Reading an antibody interface on the chaperone NapD, one mutant at a time

Target, chaperone NapD from Hyphomicrobiales (possibly one domain of the protein): MHEAVVISSLIVHARPAEMAVVRAAIAAMPGAEIHADDAAGRLIVVLETVSDRELTEMTTAIGAIGGVVGVNLVYHHTEGSAAKPAQPIRE
Starting design, an antibody Fv with chains VH and VL: VH: EVQLVESGGGLVQPGGSLRLSCAASGFTNILLATHWVRQAPGKGLEWVASIYEKVDITSYADSVKGRFTISADTSKNTAYLQMNSLRAEDTAVYYCARANDGVRSADELEYFAYWGQGTLVTVSS VL: DIQMTQSPSSLSASVGDRVTITCRASQSVIKKLVAWYQQKPGKAPKLLIYSDSKLQSGVPSRFSGSRSGTDFTLTISSLQPEDFATYYCQQRGEGGRYTFGQGTKVELK

The two are predicted to dock like this:
Amino acid sequence: MHEAVVISSLIVHARPAEMAVVRAAIAAMPGAEIHADDAAGRLIVVLETVSDRELTEMTTAIGAIGGVVGVNLVYHHTEGSAAKPAQPIRE
Amino acid sequence: EVQLVESGGGLVQPGGSLRLSCAASGFTNILLATHWVRQAPGKGLEWVASIYEKVDITSYADSVKGRFTISADTSKNTAYLQMNSLRAEDTAVYYCARANDGVRSADELEYFAYWGQGTLVTVSS
Amino acid sequence: DIQMTQSPSSLSASVGDRVTITCRASQSVIKKLVAWYQQKPGKAPKLLIYSDSKLQSGVPSRFSGSRSGTDFTLTISSLQPEDFATYYCQQRGEGGRYTFGQGTKVELK
Repeated sequence: MHEAVVISSLIVHARPAEMAVVRAAIAAMPGAEIHADDAAGRLIVVLETVSDRELTEMTTAIGAIGGVVGVNLVYHHTEGSAAKPAQPIRE
Repeated sequence: EVQLVESGGGLVQPGGSLRLSCAASGFTNILLATHWVRQAPGKGLEWVASIYEKVDITSYADSVKGRFTISADTSKNTAYLQMNSLRAEDTAVYYCARANDGVRSADELEYFAYWGQGTLVTVSS
Repeated sequence: DIQMTQSPSSLSASVGDRVTITCRASQSVIKKLVAWYQQKPGKAPKLLIYSDSKLQSGVPSRFSGSRSGTDFTLTISSLQPEDFATYYCQQRGEGGRYTFGQGTKVELK
């Protein structure tokens, strides 16, 4: 059986003065990776989670970071969500 | 059938300008980022600039910051590298590159799975 | 930025040899992984290994990657004629900035 993986891309908006704190908080989250950020306080964050529930939990946690003023989901993809034992797994 | 094609290279004098293009086809639109990597004759690879096209977030190597500008026209699936105030050390083959588009994990988005064939820029008097 | 130093700068080897190339990062970076690229003269680079040890689709299994601290290793278990090329490591740093190693040329002995 294939393991389901949810891959999401977020644009996180933070107050520029608080970028160092926001960067550090996101960098400490398992399954989160900052791909880019700029001086205007925008961050591109990619999340790898095992479920939509975990995605919601992580997105909520990011929104609660001091200095974060917005979180926008840009992309959401579930890999292997339809995996079934209709055929044997082959190698 | 993903494809990247660079164009716009040529011979230019020091202090001059060139605009390179990177035309992309066959990609699905996950989080489009286009990267420029250059290679001086007989030398190694040097990352130059990146753009996350839908959000216009950019990054630059220190060696080109202030002289080069990366941009994109998403309606044409094309990224551009505007190179101003060119110097002899900017002489290189310029490649555009993109990460894997059909992802099975998030870490595939970080590395350059697709490359164009390169376009030569020569800065010489 | 993290500096990536490759060793050796070049090596000579025979078909069938085990080849090992090392890339050292200037500092340990948690969650930052390394990719390896192959480049033949006149050609664009080709991704071989990503995330330290994951094989890119279509890459032969004689290529493998590993990590020990800040040392990252590309191994070719039995060198083939098409493997004579230059190899580069790469890491992504903060702010979406990338760094390549200076390259290792693998030549026929």

NapD is a small chaperone that binds the signal peptide of the periplasmic nitrate reductase. The site used here is built mostly from strands. It offers a nonpolar surface (Val5, Ile7, Ile11, Ile44, Val46, Val74, Tyr75) edged by charge: Glu33, Glu48, Glu79, Asp37 and Asp38 are acidic, Arg42 is basic. Binder residues are counted sequentially along each chain and always carry the label VH or VL; the other residues named are the target's.

In the starting model, CDR-H2 covers the nonpolar center: VH Tyr52 lies over His35, Ala36 and Ile44, VH Val55 over Ile11 and Ile44, and VH Ile57 over Arg42 and Ile44. CDR-H3 runs past Ile7, Val46, Glu48 and Glu79, with VH Glu110 close to Glu33, a like charge. From the light chain, VL Lys31 hydrogen-bonds to the backbone of Ala27, Met29 and Ala32, and VL Arg92 forms a salt bridge with Glu33.

All structures and outcomes here were computed from models and interface scores; none was measured in an experiment. Each mutant is compared with the reference, meaning the best design so far, which at first is the starting design.

Take VH L31M + VL K32Y. The first substitution exchanges one nonpolar side chain for another in CDR-H1; the second puts an aromatic ring in place of a positive charge in CDR-L1. How does the pair compare with the reference?

Result: it comes out far behind in the prediction, and the reference stays. VH Leu31 had rested on Ser9, while VL Lys32 had no steady contact with the target. The mutant gives no reliable bound model, so there are no new contacts to explain the drop, and the two substitutions cannot be separated.

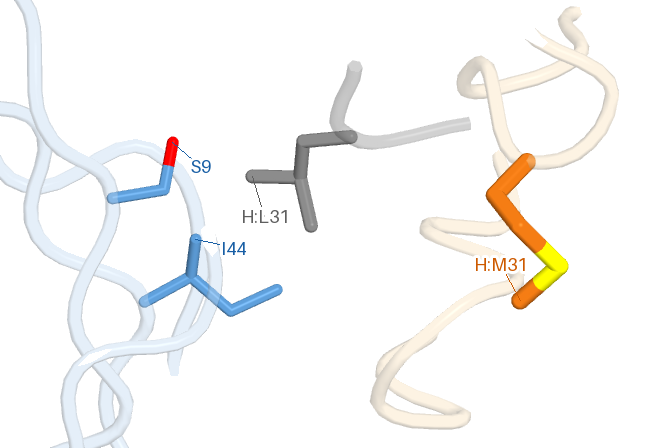
Close-up of VH L31M laid onto the earlier design's pose, with target residues Ser9 and Ile44; the old side chain is gray, the new one orange and the target's residues blue. In every panel, a dashed line is a polar contact in that particular model; the discussion ignores those that don't recur across predictions.

VH E110F replaces an acidic side chain in CDR-H3 with a nonpolar aromatic one. Is that expected to help or hurt?

Result: neither; the mutant is predicted to be about level, and the reference is kept. VH Glu110 had sat near Glu33, like charge facing like charge. VH Phe110 instead lies against Glu33 and His35. Meanwhile VL Lys31 loses its hydrogen bonds to the backbone of Ala27 and Ala32, which may offset the relief of the repulsion.

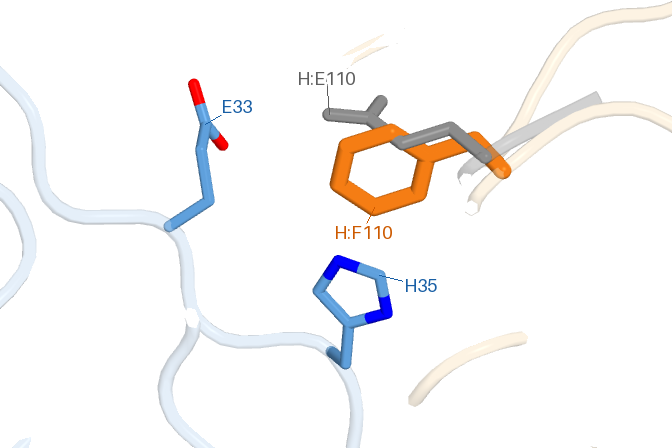
Close-up of VH E110F with target residues Glu33 and His35.

VH E110K + VL G95S reverses the charge at that same CDR-H3 position and adds a small polar side chain in CDR-L3. Where does this mutant land?

Result: it comes out ahead in the prediction, so both substitutions are carried forward. VH Lys110 forms a salt bridge with Glu33 and rests on Glu33 and His35, where the old glutamate had faced a like charge. VL Ser95 makes only marginal contact with Arg23. There are costs: VL Arg92 gives up its own salt bridge with Glu33, and VL Lys31 loses a hydrogen bond to the backbone of Ala27. Opposite charges at VH 110 are a likely reason for the gain, though the pair was not split.

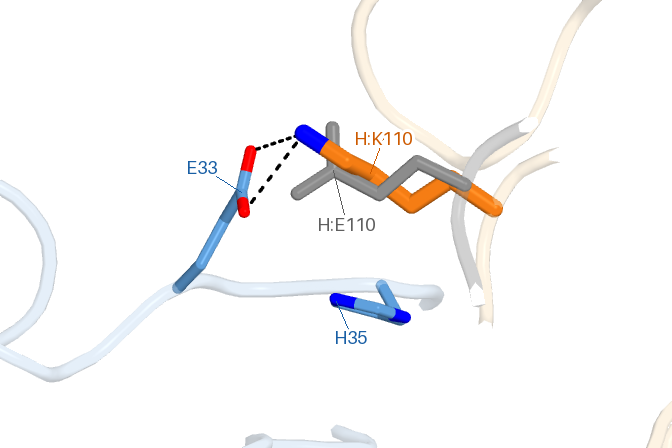
Close-up of VH E110K with target residues Glu33 and His35.

VH N29L + Y52T + I57A + L109Q touches three CDRs. It trims two large side chains in CDR-H2, makes CDR-H1 less polar and CDR-H3 more polar. What follows?

Result: the mutant falls far behind in the prediction, and the reference is unchanged. In the reference, VH Asn29 touched Tyr75, VH Tyr52 covered Ala36 and Ile44, VH Ile57 covered Arg42 and Ile44, and VH Leu109 met Val46. No trustworthy pose emerges for the mutant. Losing nonpolar bulk is a plausible cause, but no single substitution can be blamed.

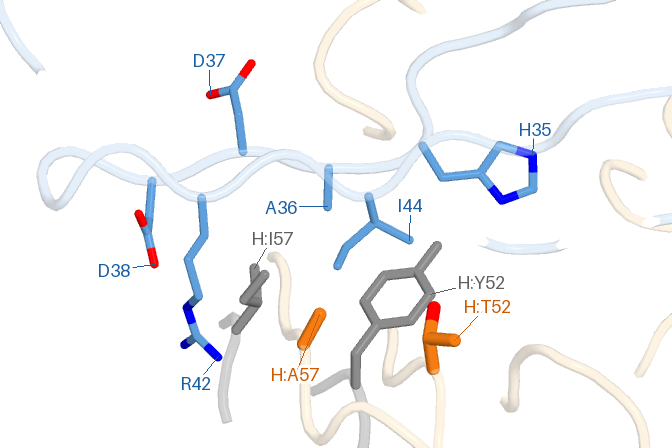
Close-up of VH Y52T and I57A with target residues His35, Ala36, Asp37, Asp38, Arg42 and Ile44.

VH G102R gives CDR-H3 a long, positively charged side chain where there was none. Does it matter?

Result: yes, this mutant is expected to help, and Arg102 joins the reference. Glycine had no steady contact here, and the arginine only grazes His77 and Ala86. Contacts this thin do not really explain the improvement.

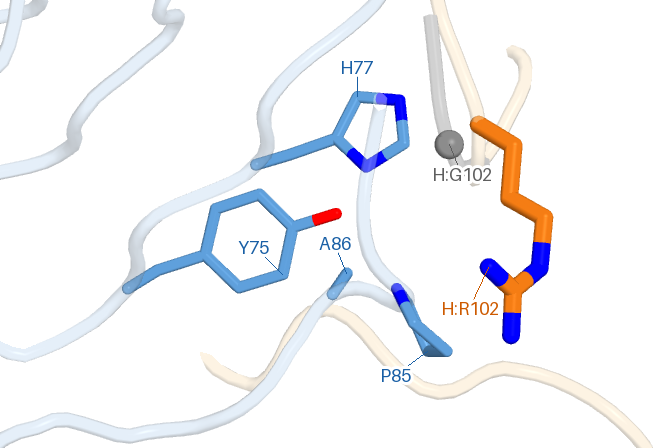
Close-up of VH G102R with target residues Tyr75, His77, Pro85 and Ala86.

VH N29L + Y52L places leucine at one position in CDR-H1 and one in CDR-H2, replacing a polar side chain and an aromatic one. Which way does the prediction go?

Result: far behind; neither substitution is kept. VH Tyr52 had hydrogen-bonded to the backbone of His35 and covered His35, Ala36 and Ile44. VH Leu52 still meets His35 and Ile44 but loses Ala36 and the hydrogen bond, as a side chain with no polar group must. VH Leu29 only skims Tyr75, which Asn29 had contacted firmly. The whole pose also shifts, so the shares of the two substitutions stay unknown.

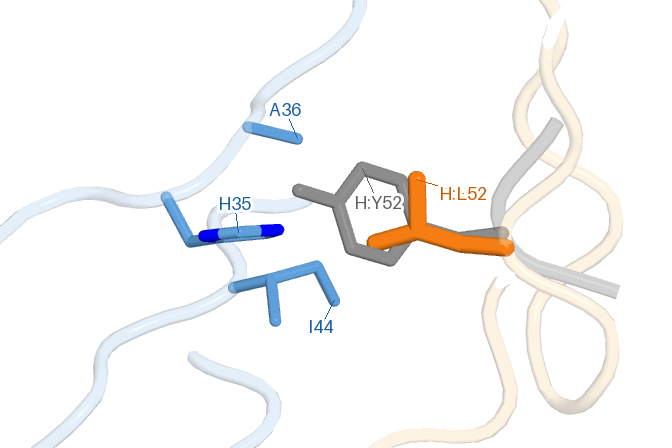
Close-up of VH Y52L with target residues His35, Ala36 and Ile44.

VH V55F enlarges a nonpolar side chain in CDR-H2 into an aromatic ring. Is there a benefit?

Result: the mutant comes out ahead in the prediction, and Phe55 enters the reference. Valine had touched Ile11 and Ile44; phenylalanine touches both and reaches Val74 as well, while the residue's backbone keeps its hydrogen bond to Arg42. The pose shifts, taking VH Leu31 from Ser9 and Val74 to His35 and Val46. The larger nonpolar surface probably suits this nonpolar patch.

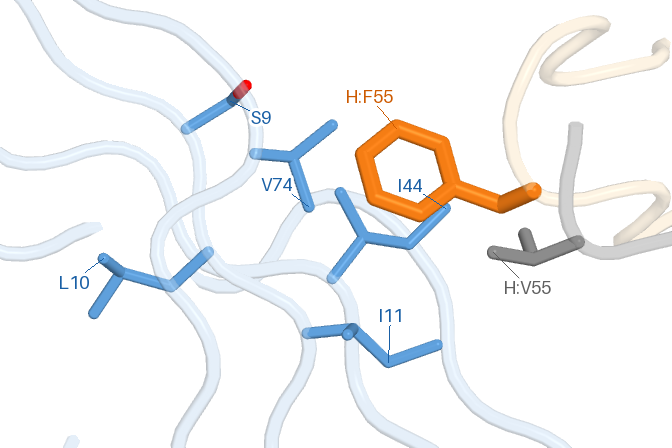
Close-up of VH V55F with target residues Ser9, Leu10, Ile11, Ile44 and Val74.

VH D56T + R104K + A106Q + D107K alters one residue in CDR-H2 and three in CDR-H3, removing two acidic side chains and adding a lysine in place of one. What is the verdict?

Result: the mutant is far behind in the prediction, so the reference stands. Its contact list looks richer, not poorer. VH Thr56 hydrogen-bonds to Arg42, where Asp56 had only brushed it. VH Lys104 stays against Glu79, as Arg104 did. VH Gln106 adds hydrogen bonds to the backbone of Gly31 and Val46, while VH Lys107 has no steady contact. The contacts therefore do not explain the loss, a reminder that more hydrogen bonds need not mean a better prediction.

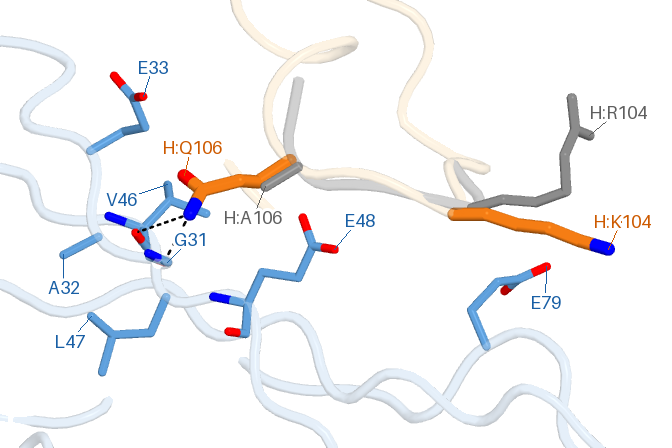
Close-up of VH A106Q and R104K with target residues Gly31, Ala32, Glu33, Val46, Leu47, Glu48 and Glu79.

VH I57F is a single substitution in CDR-H2, again from an aliphatic side chain to an aromatic one. Does extra size pay here too?

Result: this time the mutant comes out behind in the prediction, and Ile57 remains. Phenylalanine gains Ala36, Asp37 and Asp38 and holds Ile44, but gives up isoleucine's contact with Arg42. Around it, VH Leu31 loses His35 and Val46, and VH Tyr52 loses its packing on His35. Those neighboring losses may outweigh the ring's own gains.

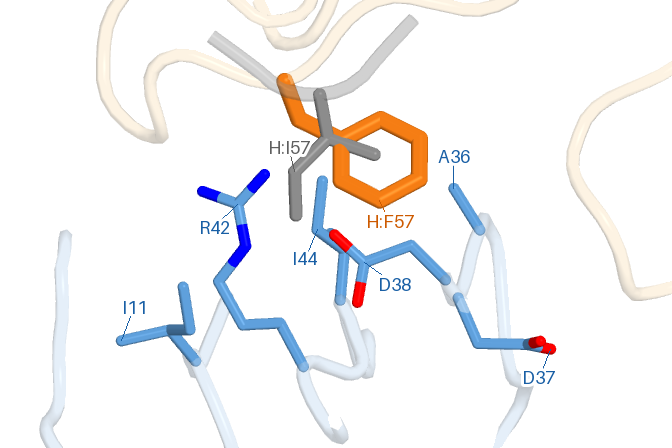
Close-up of VH I57F with target residues Ile11, Ala36, Asp37, Asp38, Arg42 and Ile44.

VH I57A goes the other way at the same position, cutting the side chain down to a methyl group. How much does that cost, if anything?

Result: a great deal; the mutant is far behind in the prediction and is dropped. Isoleucine had rested on Arg42 and Ile44, and alanine reaches only Ile44. With one substitution in play, the lost nonpolar contact is the likely reason.

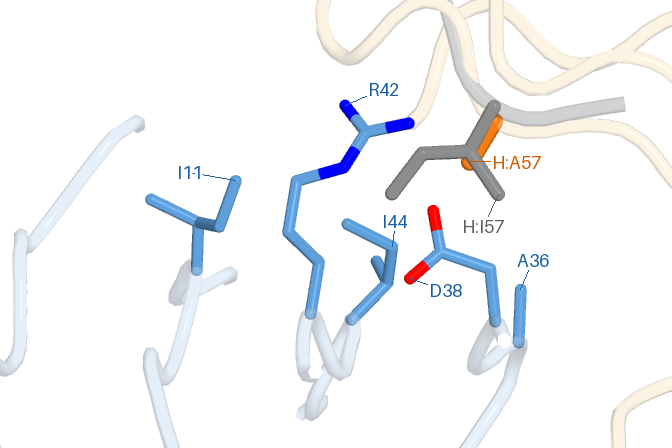
Close-up of VH I57A with target residues Ile11, Ala36, Asp38, Arg42 and Ile44.

VH L31Q + Y52S + F55V + D56Q makes CDR-H1 more polar and shrinks two aromatic residues in CDR-H2. What becomes of the interface?

Result: the mutant is expected to hurt badly, and the reference holds. Before, VH Leu31 met His35 and Val46, VH Tyr52 covered His35, Ala36 and Ile44, VH Phe55 covered Ile11, Ile44 and Val74, and VH Asp56 brushed Arg42. Afterward the model settles on no dependable pose. Less nonpolar and aromatic surface fits the result, but the four changes cannot be told apart.

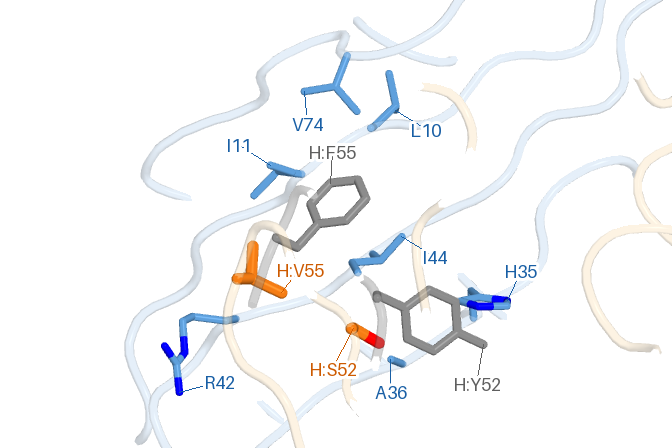
Close-up of VH F55V and Y52S with target residues Leu10, Ile11, His35, Ala36, Arg42, Ile44 and Val74.

VH L109T trades a nonpolar side chain in CDR-H3 for a smaller one with a hydroxyl group. Good exchange or bad?

Result: the mutant comes out behind in the prediction, and Leu109 is retained. Leucine had rested on Val46; threonine leaves it and hydrogen-bonds to His35 instead. One new hydrogen bond apparently does not repay the lost nonpolar contact.

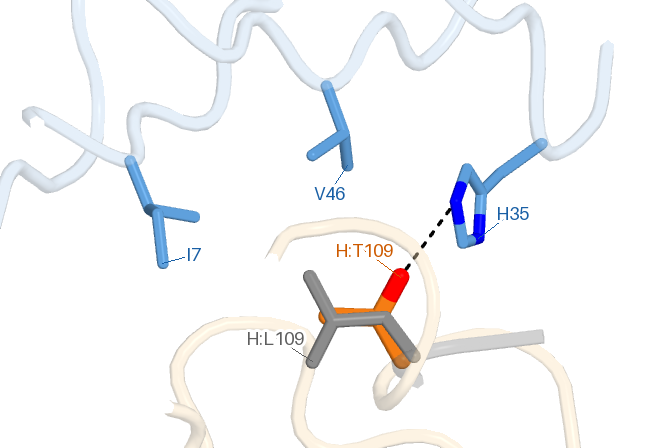
Close-up of VH L109T with target residues Ile7, His35 and Val46.

VH Y52W + I57F + D107S + VL R92H enlarges two CDR-H2 side chains, removes an acid from CDR-H3 and swaps arginine for histidine in CDR-L3. One of these substitutions, I57F, has been seen alone. How does the group do?

Result: the mutant comes out ahead in the prediction, and all four substitutions are carried forward. VH Trp52 covers Ala36 and Ile44, without tyrosine's hydrogen bond to the His35 backbone. VH Phe57 now spans Ala36, Asp37, Asp38, Arg42 and Ile44, keeping the Arg42 contact it lacked when tested alone. VH Ser107 rests on Glu33, and VH Arg102 gains a salt bridge with Glu79. Against this, VL His92 has no steady contact, whereas Arg92 had bridged to Glu33. Broader aromatic cover in CDR-H2 may help, but no member of the group is isolated.

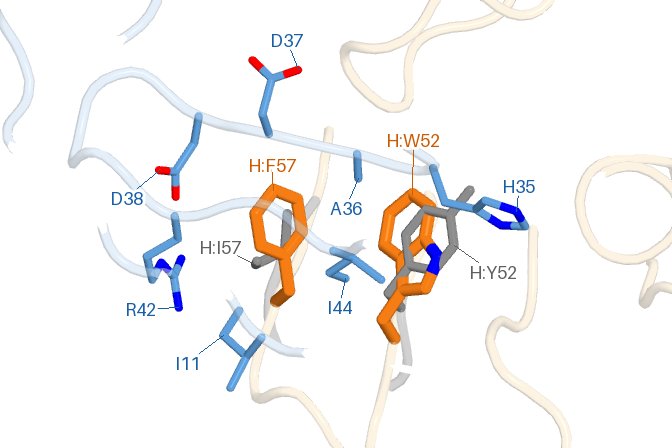
Close-up of VH I57F and Y52W with target residues Ile11, His35, Ala36, Asp37, Asp38, Arg42 and Ile44.

VL G96Q puts a long polar side chain in CDR-L3 where glycine has none. Can the loop take it?

Result: not according to the prediction, which places the mutant far behind; Gly96 stays. Glycine had shared a backbone-to-backbone hydrogen bond with His35. Glutamine loses that, lying against Ala36 and hydrogen-bonding to the backbone of Asp37. VH Ser107 also leaves Glu33, and VL Lys31 leaves Ala27. The added bulk probably disturbs a close backbone contact.

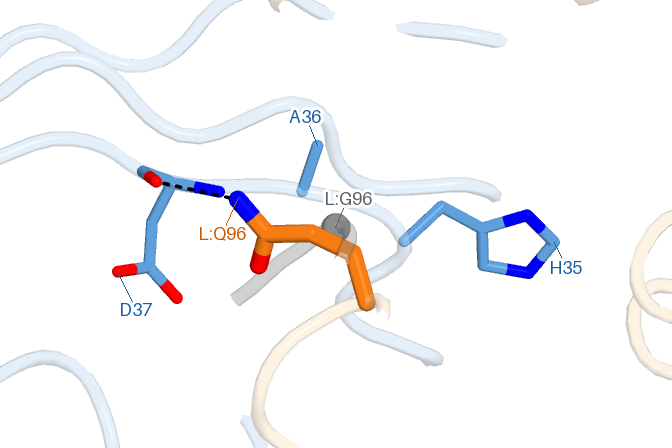
Close-up of VL G96Q with target residues His35, Ala36 and Asp37.

VH F57Y + R104Y adds a hydroxyl group to the CDR-H2 ring and replaces a positive charge in CDR-H3 with an aromatic side chain. Better or worse?

Result: far worse in the prediction; the reference does not change. VH Tyr57 gains a hydrogen bond to the backbone of Asp37 but drops Arg42. VH Tyr104 leaves Val5 for Glu79, where it also hydrogen-bonds. Elsewhere VH Trp52 loses Ala36, and the backbone of VH Ala106 loses its hydrogen bond to His35. These scattered losses may matter, though neither substitution can be singled out.

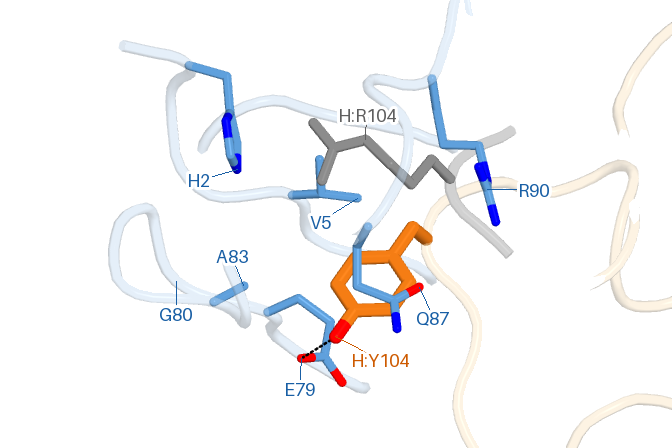
Close-up of VH R104Y with target residues His2, Val5, Glu79, Gly80, Ala83, Gln87 and Arg90.

VH D56P + F57M brings a rigid residue and a flexible nonpolar one into CDR-H2, side by side. What does the prediction say?

Result: about level, so the reference is kept. The backbone of VH Pro56 holds the same hydrogen bond to Arg42 that Asp56 made. VH Met57 retains Ala36, Asp37, Arg42 and Ile44, losing only Asp38. Most of the old contacts survive, which fits the even outcome.

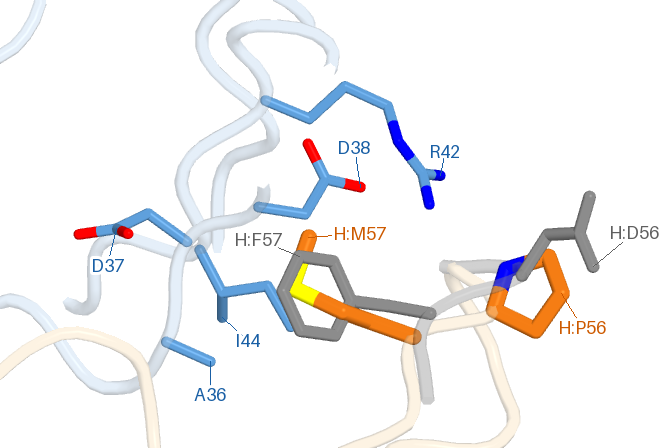
Close-up of VH F57M and D56P with target residues Ala36, Asp37, Asp38, Arg42 and Ile44.

VH Y111F removes one hydroxyl group near the end of CDR-H3. Is it missed?

Result: apparently not; the mutant is predicted to be about equal, and the reference stays as it was. Neither tyrosine nor phenylalanine has a steady contact with the target. VL His92 picks up a hydrogen bond to the backbone of His35, but this brings no visible advantage.

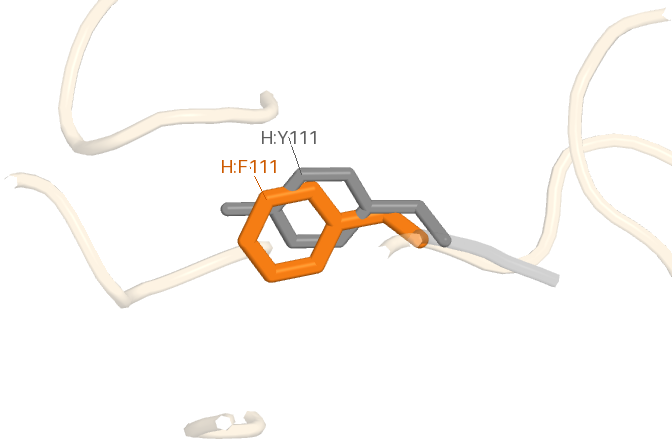
Close-up of VH Y111F, where no target residue is close enough to be drawn.

VH F55V + D56G + S105D + L109I shrinks one CDR-H2 side chain, removes another, adds an acid to CDR-H3 and exchanges leucine for its isomer. Where does it finish?

Result: far behind in the prediction, and none of the four is kept. VH Val55 holds Ile11 and Ile44 but loses the Ser9 and Val74 contacts of Phe55. VH Gly56 gives up the backbone hydrogen bond to Arg42, though Val55 now makes one. VH Asp105 sits near Glu48, an unfavorable pairing of like charges, while VH Ile109 actually contacts His35 and Val46 more firmly. Lost nonpolar cover and added repulsion are both plausible causes, and they cannot be separated.

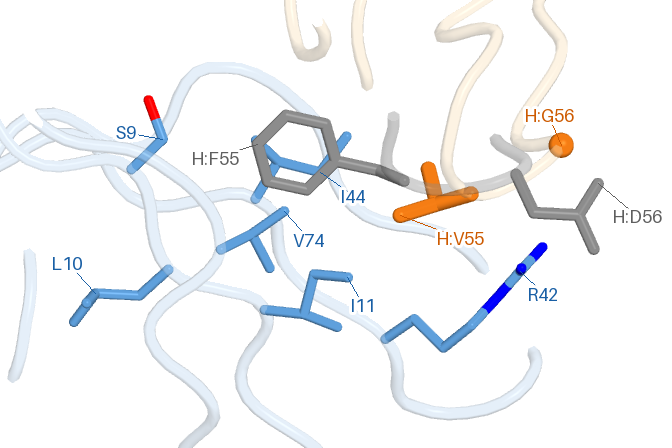
Close-up of VH F55V and D56G with target residues Ser9, Leu10, Ile11, Arg42, Ile44 and Val74.

The best design overall is therefore the mutant that brought in VH Y52W + I57F + D107S + VL R92H, on top of VH V55F + G102R + E110K and VL G95S. It is predicted to be far ahead of the starting design.

Final design: VH: EVQLVESGGGLVQPGGSLRLSCAASGFTNILLATHWVRQAPGKGLEWVASIWEKFDFTSYADSVKGRFTISADTSKNTAYLQMNSLRAEDTAVYYCARANDRVRSASELKYFAYWGQGTLVTVSS VL: DIQMTQSPSSLSASVGDRVTITCRASQSVIKKLVAWYQQKPGKAPKLLIYSDSKLQSGVPSRFSGSRSGTDFTLTISSLQPEDFATYYCQQHGESGRYTFGQGTKVELK

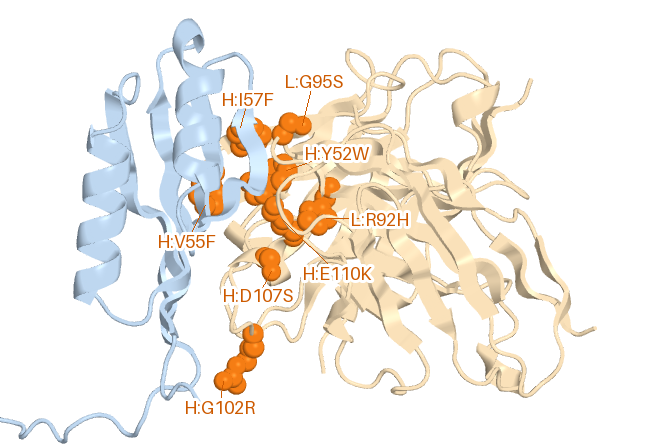
The whole final complex, with the target pale blue, the binder pale orange and the side chains that differ from the start shown as orange spheres.

What does this target want from a binder? The predictions favor a broad nonpolar cover from CDR-H2 over Ile11, Ala36, Ile44 and Val74. At VH 55, phenylalanine is favored over valine, on the evidence of a single substitution. At VH 57, a sizable nonpolar side chain is favored: alanine alone falls far behind, while methionine, tested with Pro56, stays level with phenylalanine. Phenylalanine itself depends on its surroundings, since it fell behind alone and came out ahead only in a group. At VH 52, the better designs all carry an aromatic residue; threonine, leucine and serine appeared only in mutants that fell far behind, always with other changes.

The acidic rim favors positive charge. Lysine at VH 110 pairs with Glu33, although it arrived together with another substitution, and phenylalanine there was merely level with the original glutamate. Arginine at VH 102 helped alone, and in the final model it pairs with Glu79. In CDR-H3, leucine at VH 109 is favored over threonine. In CDR-L3, glycine at VL 96 is favored over glutamine, apparently for its backbone contact with His35.

The predictions advise against trimming the CDR-H2 side chains, bulk at VL 96, and trading nonpolar contact for an isolated hydrogen bond. Placing acids near Glu33 or Glu48 also looks unwise, though only grouped changes support that. VH 31 and VH 104 remain open, because every change there came with others. VH 111 seems free to be tyrosine or phenylalanine.